Interviewer: How does a small protein grip a surface where positive charges and polar groups lie beside exposed aromatic rings? That is the problem at this site on a DUF4417 domain-containing protein.

The target is: MNERLRTDFSYKLQLLENVELSDGWLQMPIIKASKLIPSSLVGFNYAKSTKEFNKGVHFYIDDYQFERLWNSPERYIGLLKKFQVVFTPDFSLYMDMPKPIQIYNVYRSRLLGAYWQSEGISVIPTLSWSDENSYDFAFDGIEIGSTVTVSTVGILKSKEAKKCWISGMKEVIKRIKPKEIILYGQEIEFDYGDIKVIKFKNTNTERFGN

The starting design, a 65-residue minibinder, is: EEPFNWRENPEEGKRALRHHLYRYKGFTLEQLDEESPEQFSEEEMVNAYNLMEDDPDFDFSILDR

Folding the sequences together gives this model.
């Protein structure tokens, strides 16, 4: 019965118990649609110190700030339940990462989000992508019509990054057909059509290393 | 439930800062000697402490050189 227990914990397989998987070959954990829109945001890096819980938790911060959610996922349920809504972690998808690592980072975000939902937490999926070859896995595991969150942080630094963002954003709309989009960061020119866009400014600055 | 206060716990504050800079920001041991909690916000120091507490396998003897 418990012969695989250590291996299951190493790969977080215990989190799948009440989680649905997508039908495709990837078997991506499915995040169910949520309609709860946060009134304001706090970064996960400050979630333990805030005294205000009528906020959404965002993950538009460096990956090391939230790797502990993957390392010890059960430990943080009590904290996350306090908040209005929690975005899924934004594990990085760099163009030069091998595709298996990109897929794994999407999988980790989806699994944590679905696990949180199974524990009664309101969740909004964070969508990110690399090149066009990522769309099939990057947009898997999202219920059609869901509210989603995306970020423009860092994309205005190059024309290539902006072009990549625009191309992927068109695919988000085509594949997921979101009713609402939560946009974090500076606005760029983009035609969202009839989709409601809720905007939050990038307020997170890190000073460590100065 | 009270946030960590480095001014009331200066040795823990120093330990948390050195752990954060070494472990996550790539500082060398020599560079750590030039940094102190006064150079960072209260929120940054709380974050550093919480990350240190969540890194139980870190070998702090590395920082004692």

Designer: The structures are models, and every effect on binding is an estimate untested by experiment. Each candidate carries mutations in the binder and is compared with the baseline, the best design so far.

Interviewer: Take Y24S+F40V+V46Q. On the target, helix 1's Tyr24 touches Tyr64, loop residue Phe40 touches Arg207 and Phe208, and helix 3's Val46 touches Ser49. Keep it or drop it?

Designer: Drop it; predicted binding suffers. No reliable pose emerges. Removing aromatic rings may cost packing, but the mutations can't be judged separately.

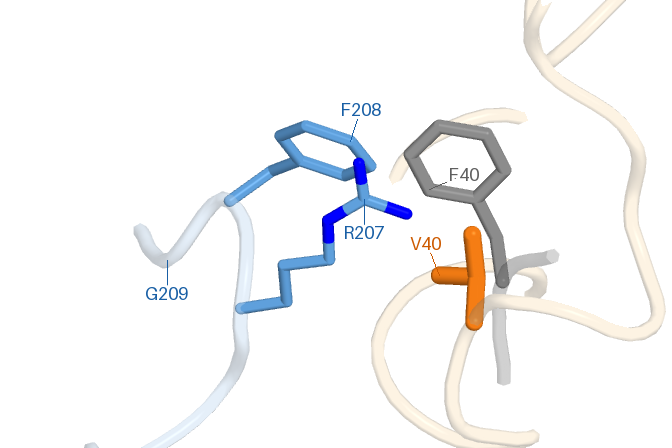
F40V near target Arg207 and Phe208, with the old side chain gray, the new one orange and target residues blue. Throughout, dashed lines are the polar contacts of just the one model drawn; only those that persist from model to model count as bonds in the text.

Interviewer: In helix 1, His20 hydrogen-bonds to the target's Tyr64 and lies against it and Phe208. In helix 3, Glu43 touches target Tyr46. What do you expect of H20R+E43Y?

Designer: Binding is likely impaired, and the binder's placement is uncertain. A long, charged arginine may fit poorly where the compact histidine sat.

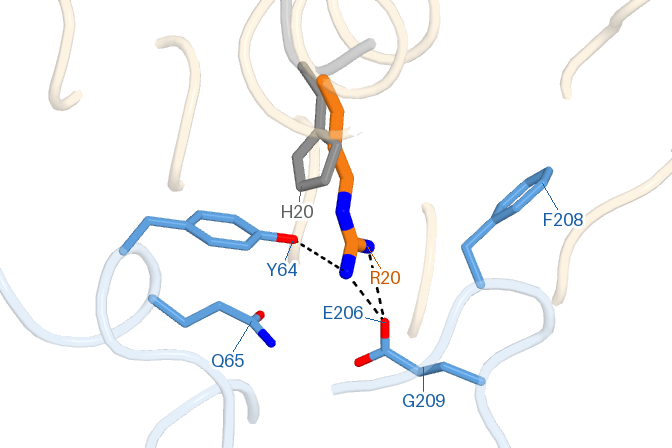
H20R near target Tyr64, Glu206 and Phe208.

Interviewer: His20's helix neighbor Lys25 also rests on the target's Tyr64 and Phe208. True or false: H20V+K25F would outperform the baseline.

Designer: False; it is predicted to underperform, with no dependable pose. Valine cannot make histidine's hydrogen bond, though the new phenylalanine could also be responsible.

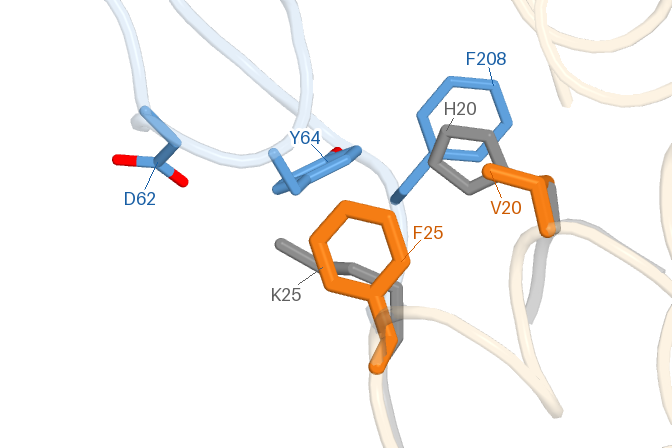
H20V+K25F laid onto the earlier design's pose, near target Asp62, Tyr64 and Phe208.

Interviewer: How does E2R+L17M+L51Y bind? Loop residue Glu2 grazes target Lys51, helix 1's Leu17 touches target Phe208, and helix 3's Leu51 meets target Tyr64 and Arg68.

Designer: More weakly, by prediction. The model can't place it with confidence, so crowding by the larger tyrosine is only a guess.

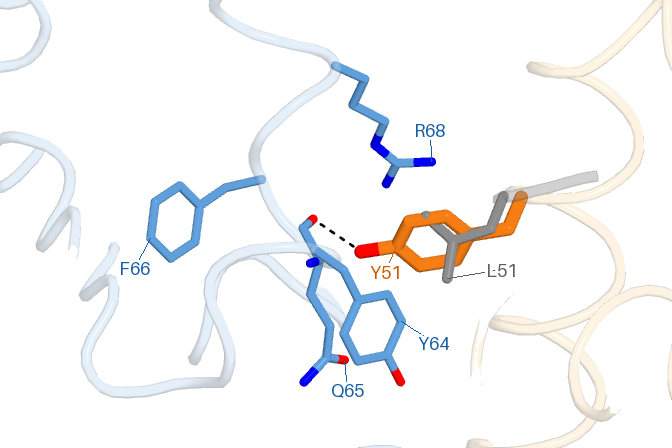
L51Y near target Tyr64, Gln65 and Arg68.

Interviewer: L17F+E35I+L51V changes those same leucines, plus a loop glutamate with no lasting target contact. Good or bad for binding?

Designer: Good, in the model, and it becomes the baseline. Neither Phe17 nor Ile35 holds a steady contact, and Val51 keeps only target Tyr64. But the pose shifts. The binder's Lys25 forms a salt bridge with target Glu206, Phe27 reaches target Phe208, and Gln39 makes a backbone hydrogen bond to target Arg207. Although some packing is lost elsewhere, this reseating may explain the gain.

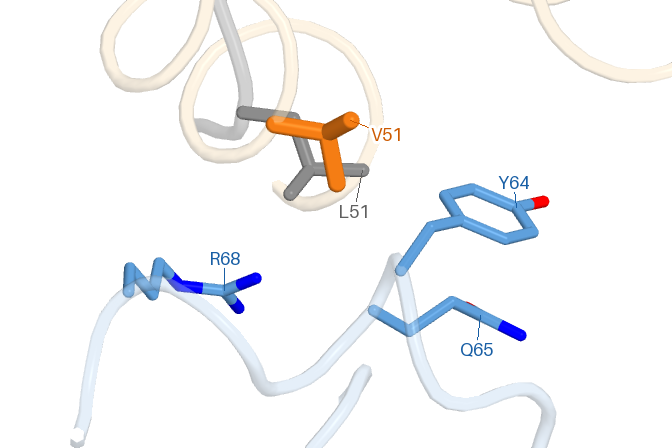
L51V near target Tyr64, Gln65 and Arg68.

Interviewer: His20 still packs against and hydrogen-bonds to target Tyr64. Does H20Y raise binding?

Designer: It doesn't; predicted binding falls sharply, and no credible pose remains. Tyrosine is aromatic and can hydrogen-bond too, so histidine's particular size and geometry seem to matter.

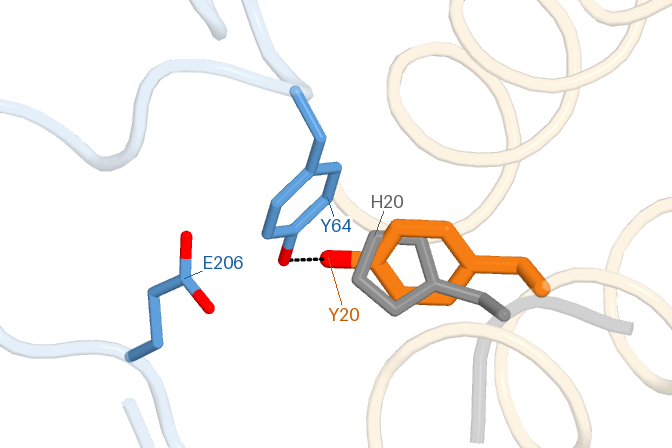
H20Y near target Tyr64 and Glu206.

Interviewer: Asn50, in helix 3, leans on target Arg68. Would you keep N50D?

Designer: Keep it as the new baseline; predicted binding improves greatly. Asp50 forms salt bridges with the target's Lys48, Arg68 and Arg75 and a hydrogen bond with its Tyr76. Aspartate is nearly asparagine's shape, so the likely benefit is negative charge set into a positive cluster. The binder's Ile35 and Gln39 also settle against target Phe208.

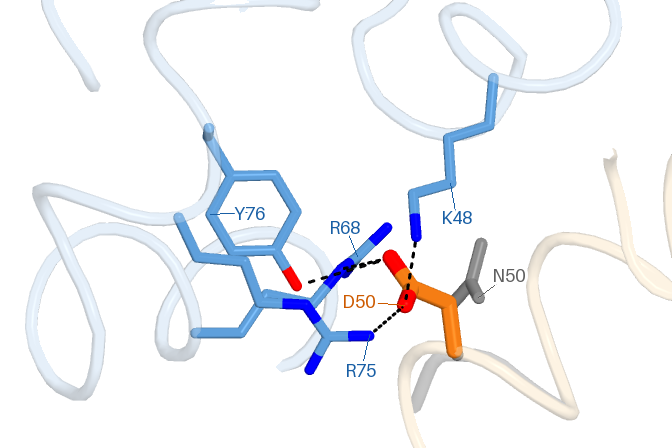
N50D among target Lys48, Arg68, Arg75 and Tyr76.

Interviewer: Loop residue Phe27 lies on target Phe208, and Glu43 on target Tyr46 and Ser49. What is the forecast for F27H+E43Y?

Designer: Likely weaker than the baseline. Both keep those partners, and Tyr43 adds target Thr50. However, the binder's Asp50 loses its bridges to target Arg68 and Arg75, which probably outweighs the extra packing.

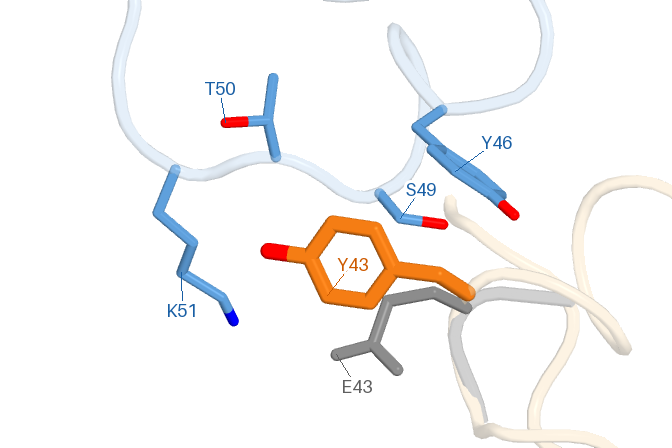
E43Y near target Tyr46, Ser49 and Thr50.

Interviewer: F27Y+V51L alters that same Phe27 and restores leucine where Val51 touches target Tyr64. True or false: it would beat the baseline.

Designer: True, as modeled, so both mutations carry forward. Tyr27 keeps target Phe208 and adds Asn210, while Leu51 spans target Tyr64 and Arg68. Each side chain's longer reach may help. Leucine's return also suggests the earlier gain didn't depend on valine.

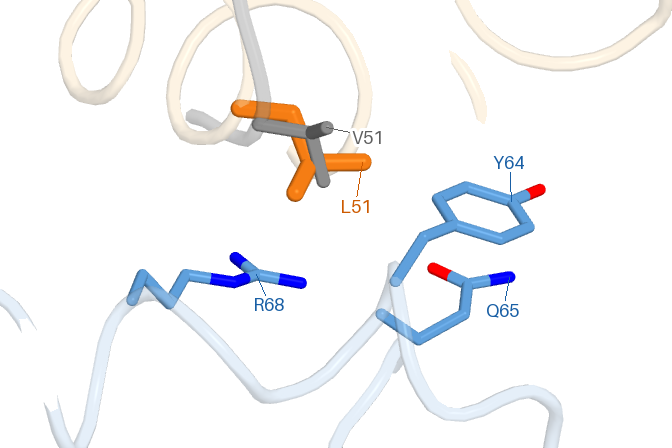
V51L near target Tyr64, Gln65 and Arg68.

Interviewer: V46A+D50E+L51I lies entirely in helix 3. Val46 touches target Lys48 and Ser49, Asp50 sits in the positive cluster, and Leu51 meets target Tyr64 and Arg68. How does it compare?

Designer: It is expected to bind more weakly. Ala46 only brushes target Ser49, Glu50 keeps a salt bridge only to target Lys48, and Ile51 trades target Arg68 for Gln65. Even conservative changes, taken together, appear to loosen this helix's fit.

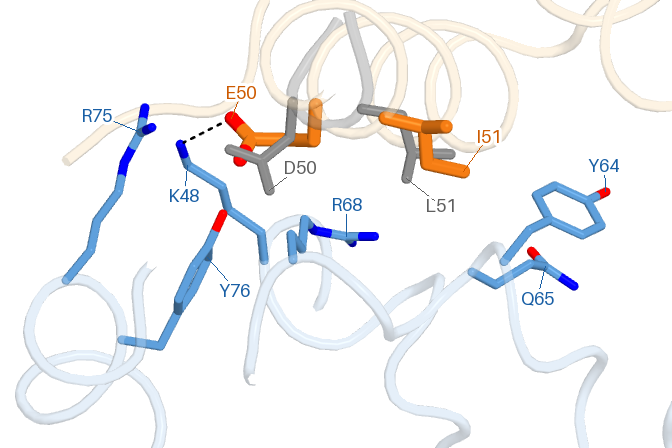
D50E+L51I near target Lys48, Tyr64, Arg68 and Arg75.

Interviewer: Asn47, also in helix 3, touches target Asn45 and hydrogen-bonds to target Gln65 and Arg68. Is N47F good or bad?

Designer: Bad for predicted binding. Phe47 touches the same residues but cannot make those hydrogen bonds, probably leaving polar groups covered and unsatisfied.

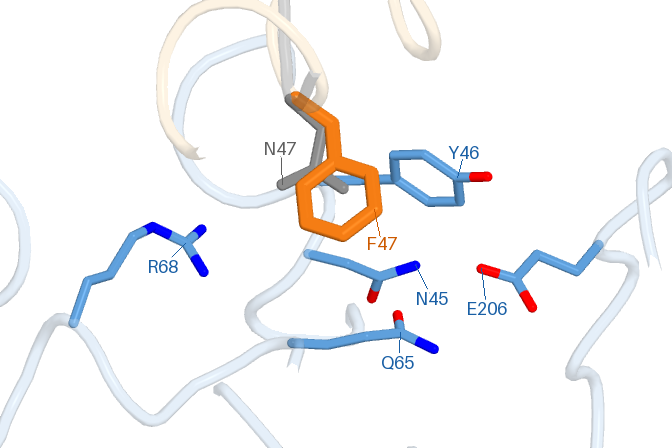
N47F near target Asn45, Gln65 and Arg68.

Interviewer: Loop residue Pro3 skims target Lys48, and Gln39 meets target Arg207 and Phe208. Helix 3's Asp54 touches target Arg68 and hydrogen-bonds to target Asn71. Does P3E+Q39L+D54S raise binding?

Designer: No, it lowers it in the prediction. Glu3 makes little contact, and Leu39 preserves glutamine's interactions. Ser54 loses the hydrogen bond and hardly reaches the target, making it the likeliest cause, though it isn't tried alone.

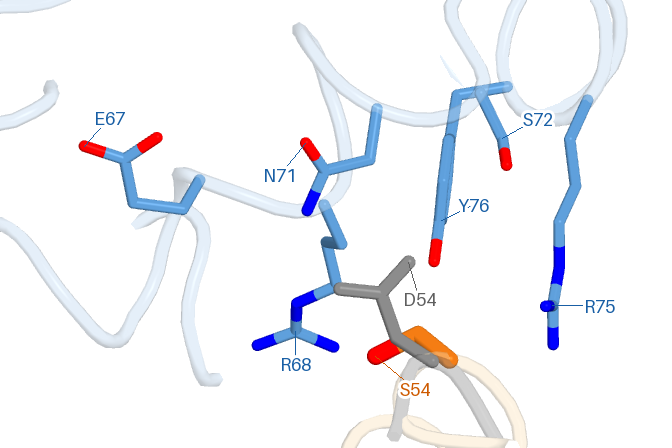
D54S near target Arg68, Asn71, Arg75 and Tyr76.

Interviewer: Helix 1's Leu21 rests on target Phe208, and Glu43 on target Tyr46 and Ser49. Keep or drop L21E+E43P?

Designer: Drop it; modeled binding suffers. Pro43 retains its partners, but Glu21 loses hold of the ring, plausibly because a charge suits that oily surface poorly. Nearby, the binder's Lys25 and Tyr27 let go of target Glu206 and Phe208, respectively.

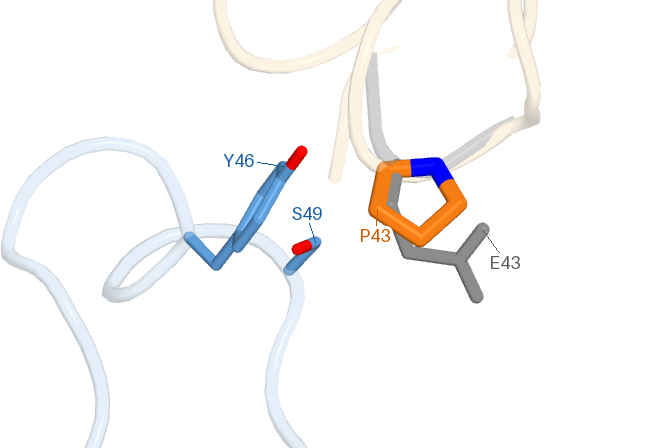
E43P near target Tyr46 and Ser49.

Interviewer: Helix 3's Glu44 pairs with target Arg207, and Asp50 with the positive cluster. What is expected of E44Y+D50E?

Designer: Binding is likely impaired. Glu50 keeps all of aspartate's salt bridges this time, so glutamate can fit there. Tyr44 gives up its bridge and moves onto target Phe208, while the binder's Tyr27 loses that ring and target Asn210. The tyrosines may be competing for space.

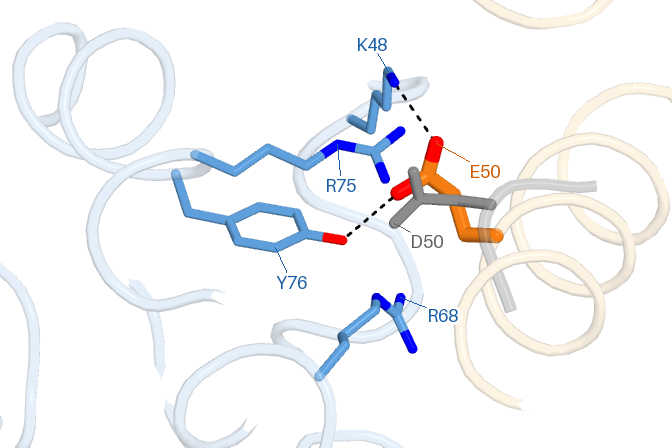
D50E among target Lys48, Arg68, Arg75 and Tyr76.

Interviewer: E44Q+N47Q changes the same Glu44, along with Asn47, which hydrogen-bonds to target Gln65 and Arg68. True or false: it would outperform the baseline.

Designer: False; it is predicted to do far worse. Gln44 hydrogen-bonds to target Arg207's backbone but forms no salt bridge. Gln47 bonds to target Asn45 in place of the former partners, and the binder's Tyr27 again leaves target Phe208. Polarity alone seems insufficient without the matching charge and length.

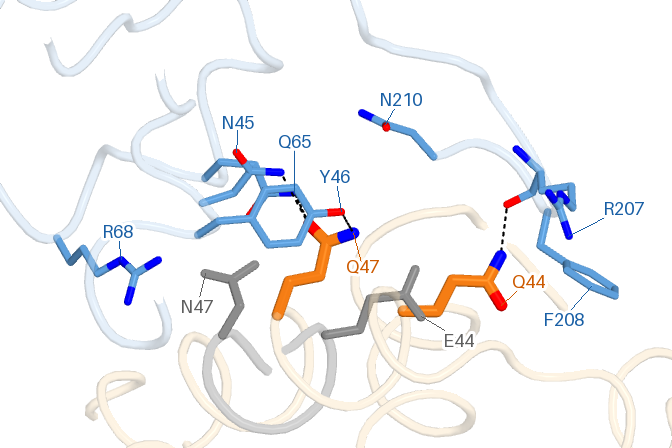
E44Q+N47Q near target Asn45, Gln65, Arg68 and Arg207.

Interviewer: Glu53, in helix 3, makes a salt bridge with target Arg75. How does E53L bind?

Designer: About as well as the baseline, by prediction, so the baseline stays. Leu53 scarcely contacts the arginine. The lost bridge may be dispensable because the binder's Asp50 already pairs with it.

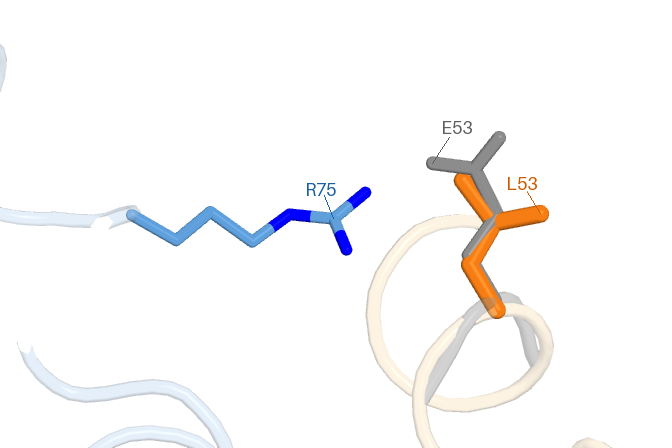
E53L beside target Arg75.

Interviewer: His20 bonds to target Tyr64, Phe40 lies on target Phe208, and Asp50 engages the positive cluster. Good or bad: H20Y+F40H+D50N?

Designer: Very bad in the model, with no trustworthy pose. It repeats a mutation that hurts alone and removes the helpful charge at position 50, so it says little about F40H.

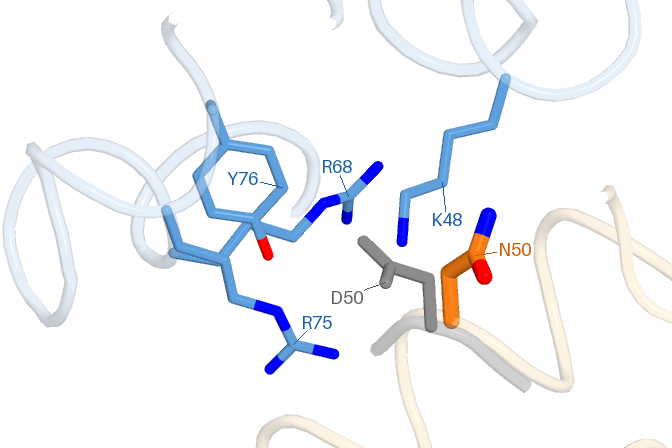
D50N near target Lys48, Arg68, Arg75 and Tyr76.

Interviewer: Which design comes out best overall?

Designer: The one carrying L17F+F27Y+E35I+N50D, with Leu51 restored. It has a confidently modeled interface and is predicted to bind far better than the start.

Its sequence is: EEPFNWRENPEEGKRAFRHHLYRYKGYTLEQLDEISPEQFSEEEMVNAYDLMEDDPDFDFSILDR

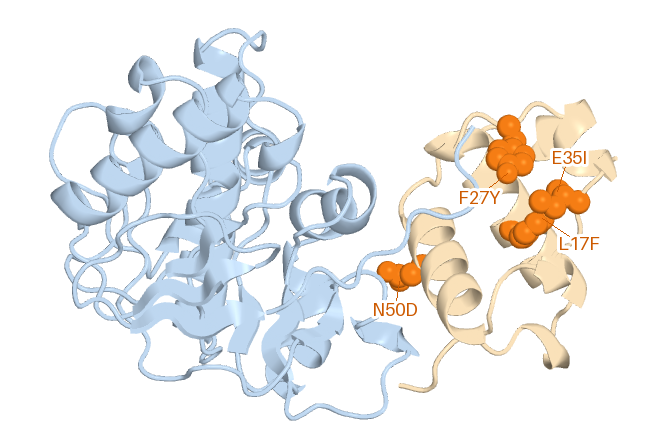
The final complex, with the target pale blue, the binder pale orange and side chains that differ from the start as orange spheres.

Interviewer: What does this target want from a binder?

Designer: Most clearly, the predictions favor aspartate at binder position 50, facing the target's Lys48, Arg68, Arg75 and Tyr76. They also favor the binder's compact His20 against target Tyr64 and its Asn47 bonded to target Gln65 and Arg68.

With less certainty, since these positions change only alongside others, they favor covering target Phe208 with the binder's nonpolar and aromatic Leu21, Tyr27, Ile35 and Phe40. The same caution applies to the binder's Leu51 on target Tyr64 and Arg68, its Glu44 paired with target Arg207, and its Asp54 bonded to target Asn71.

Binder position 53 appears tolerant. The models argue against tyrosine at 20, phenylalanine at 47, a neutral residue at 50, and extra packing that comes at the expense of Asp50's salt bridges.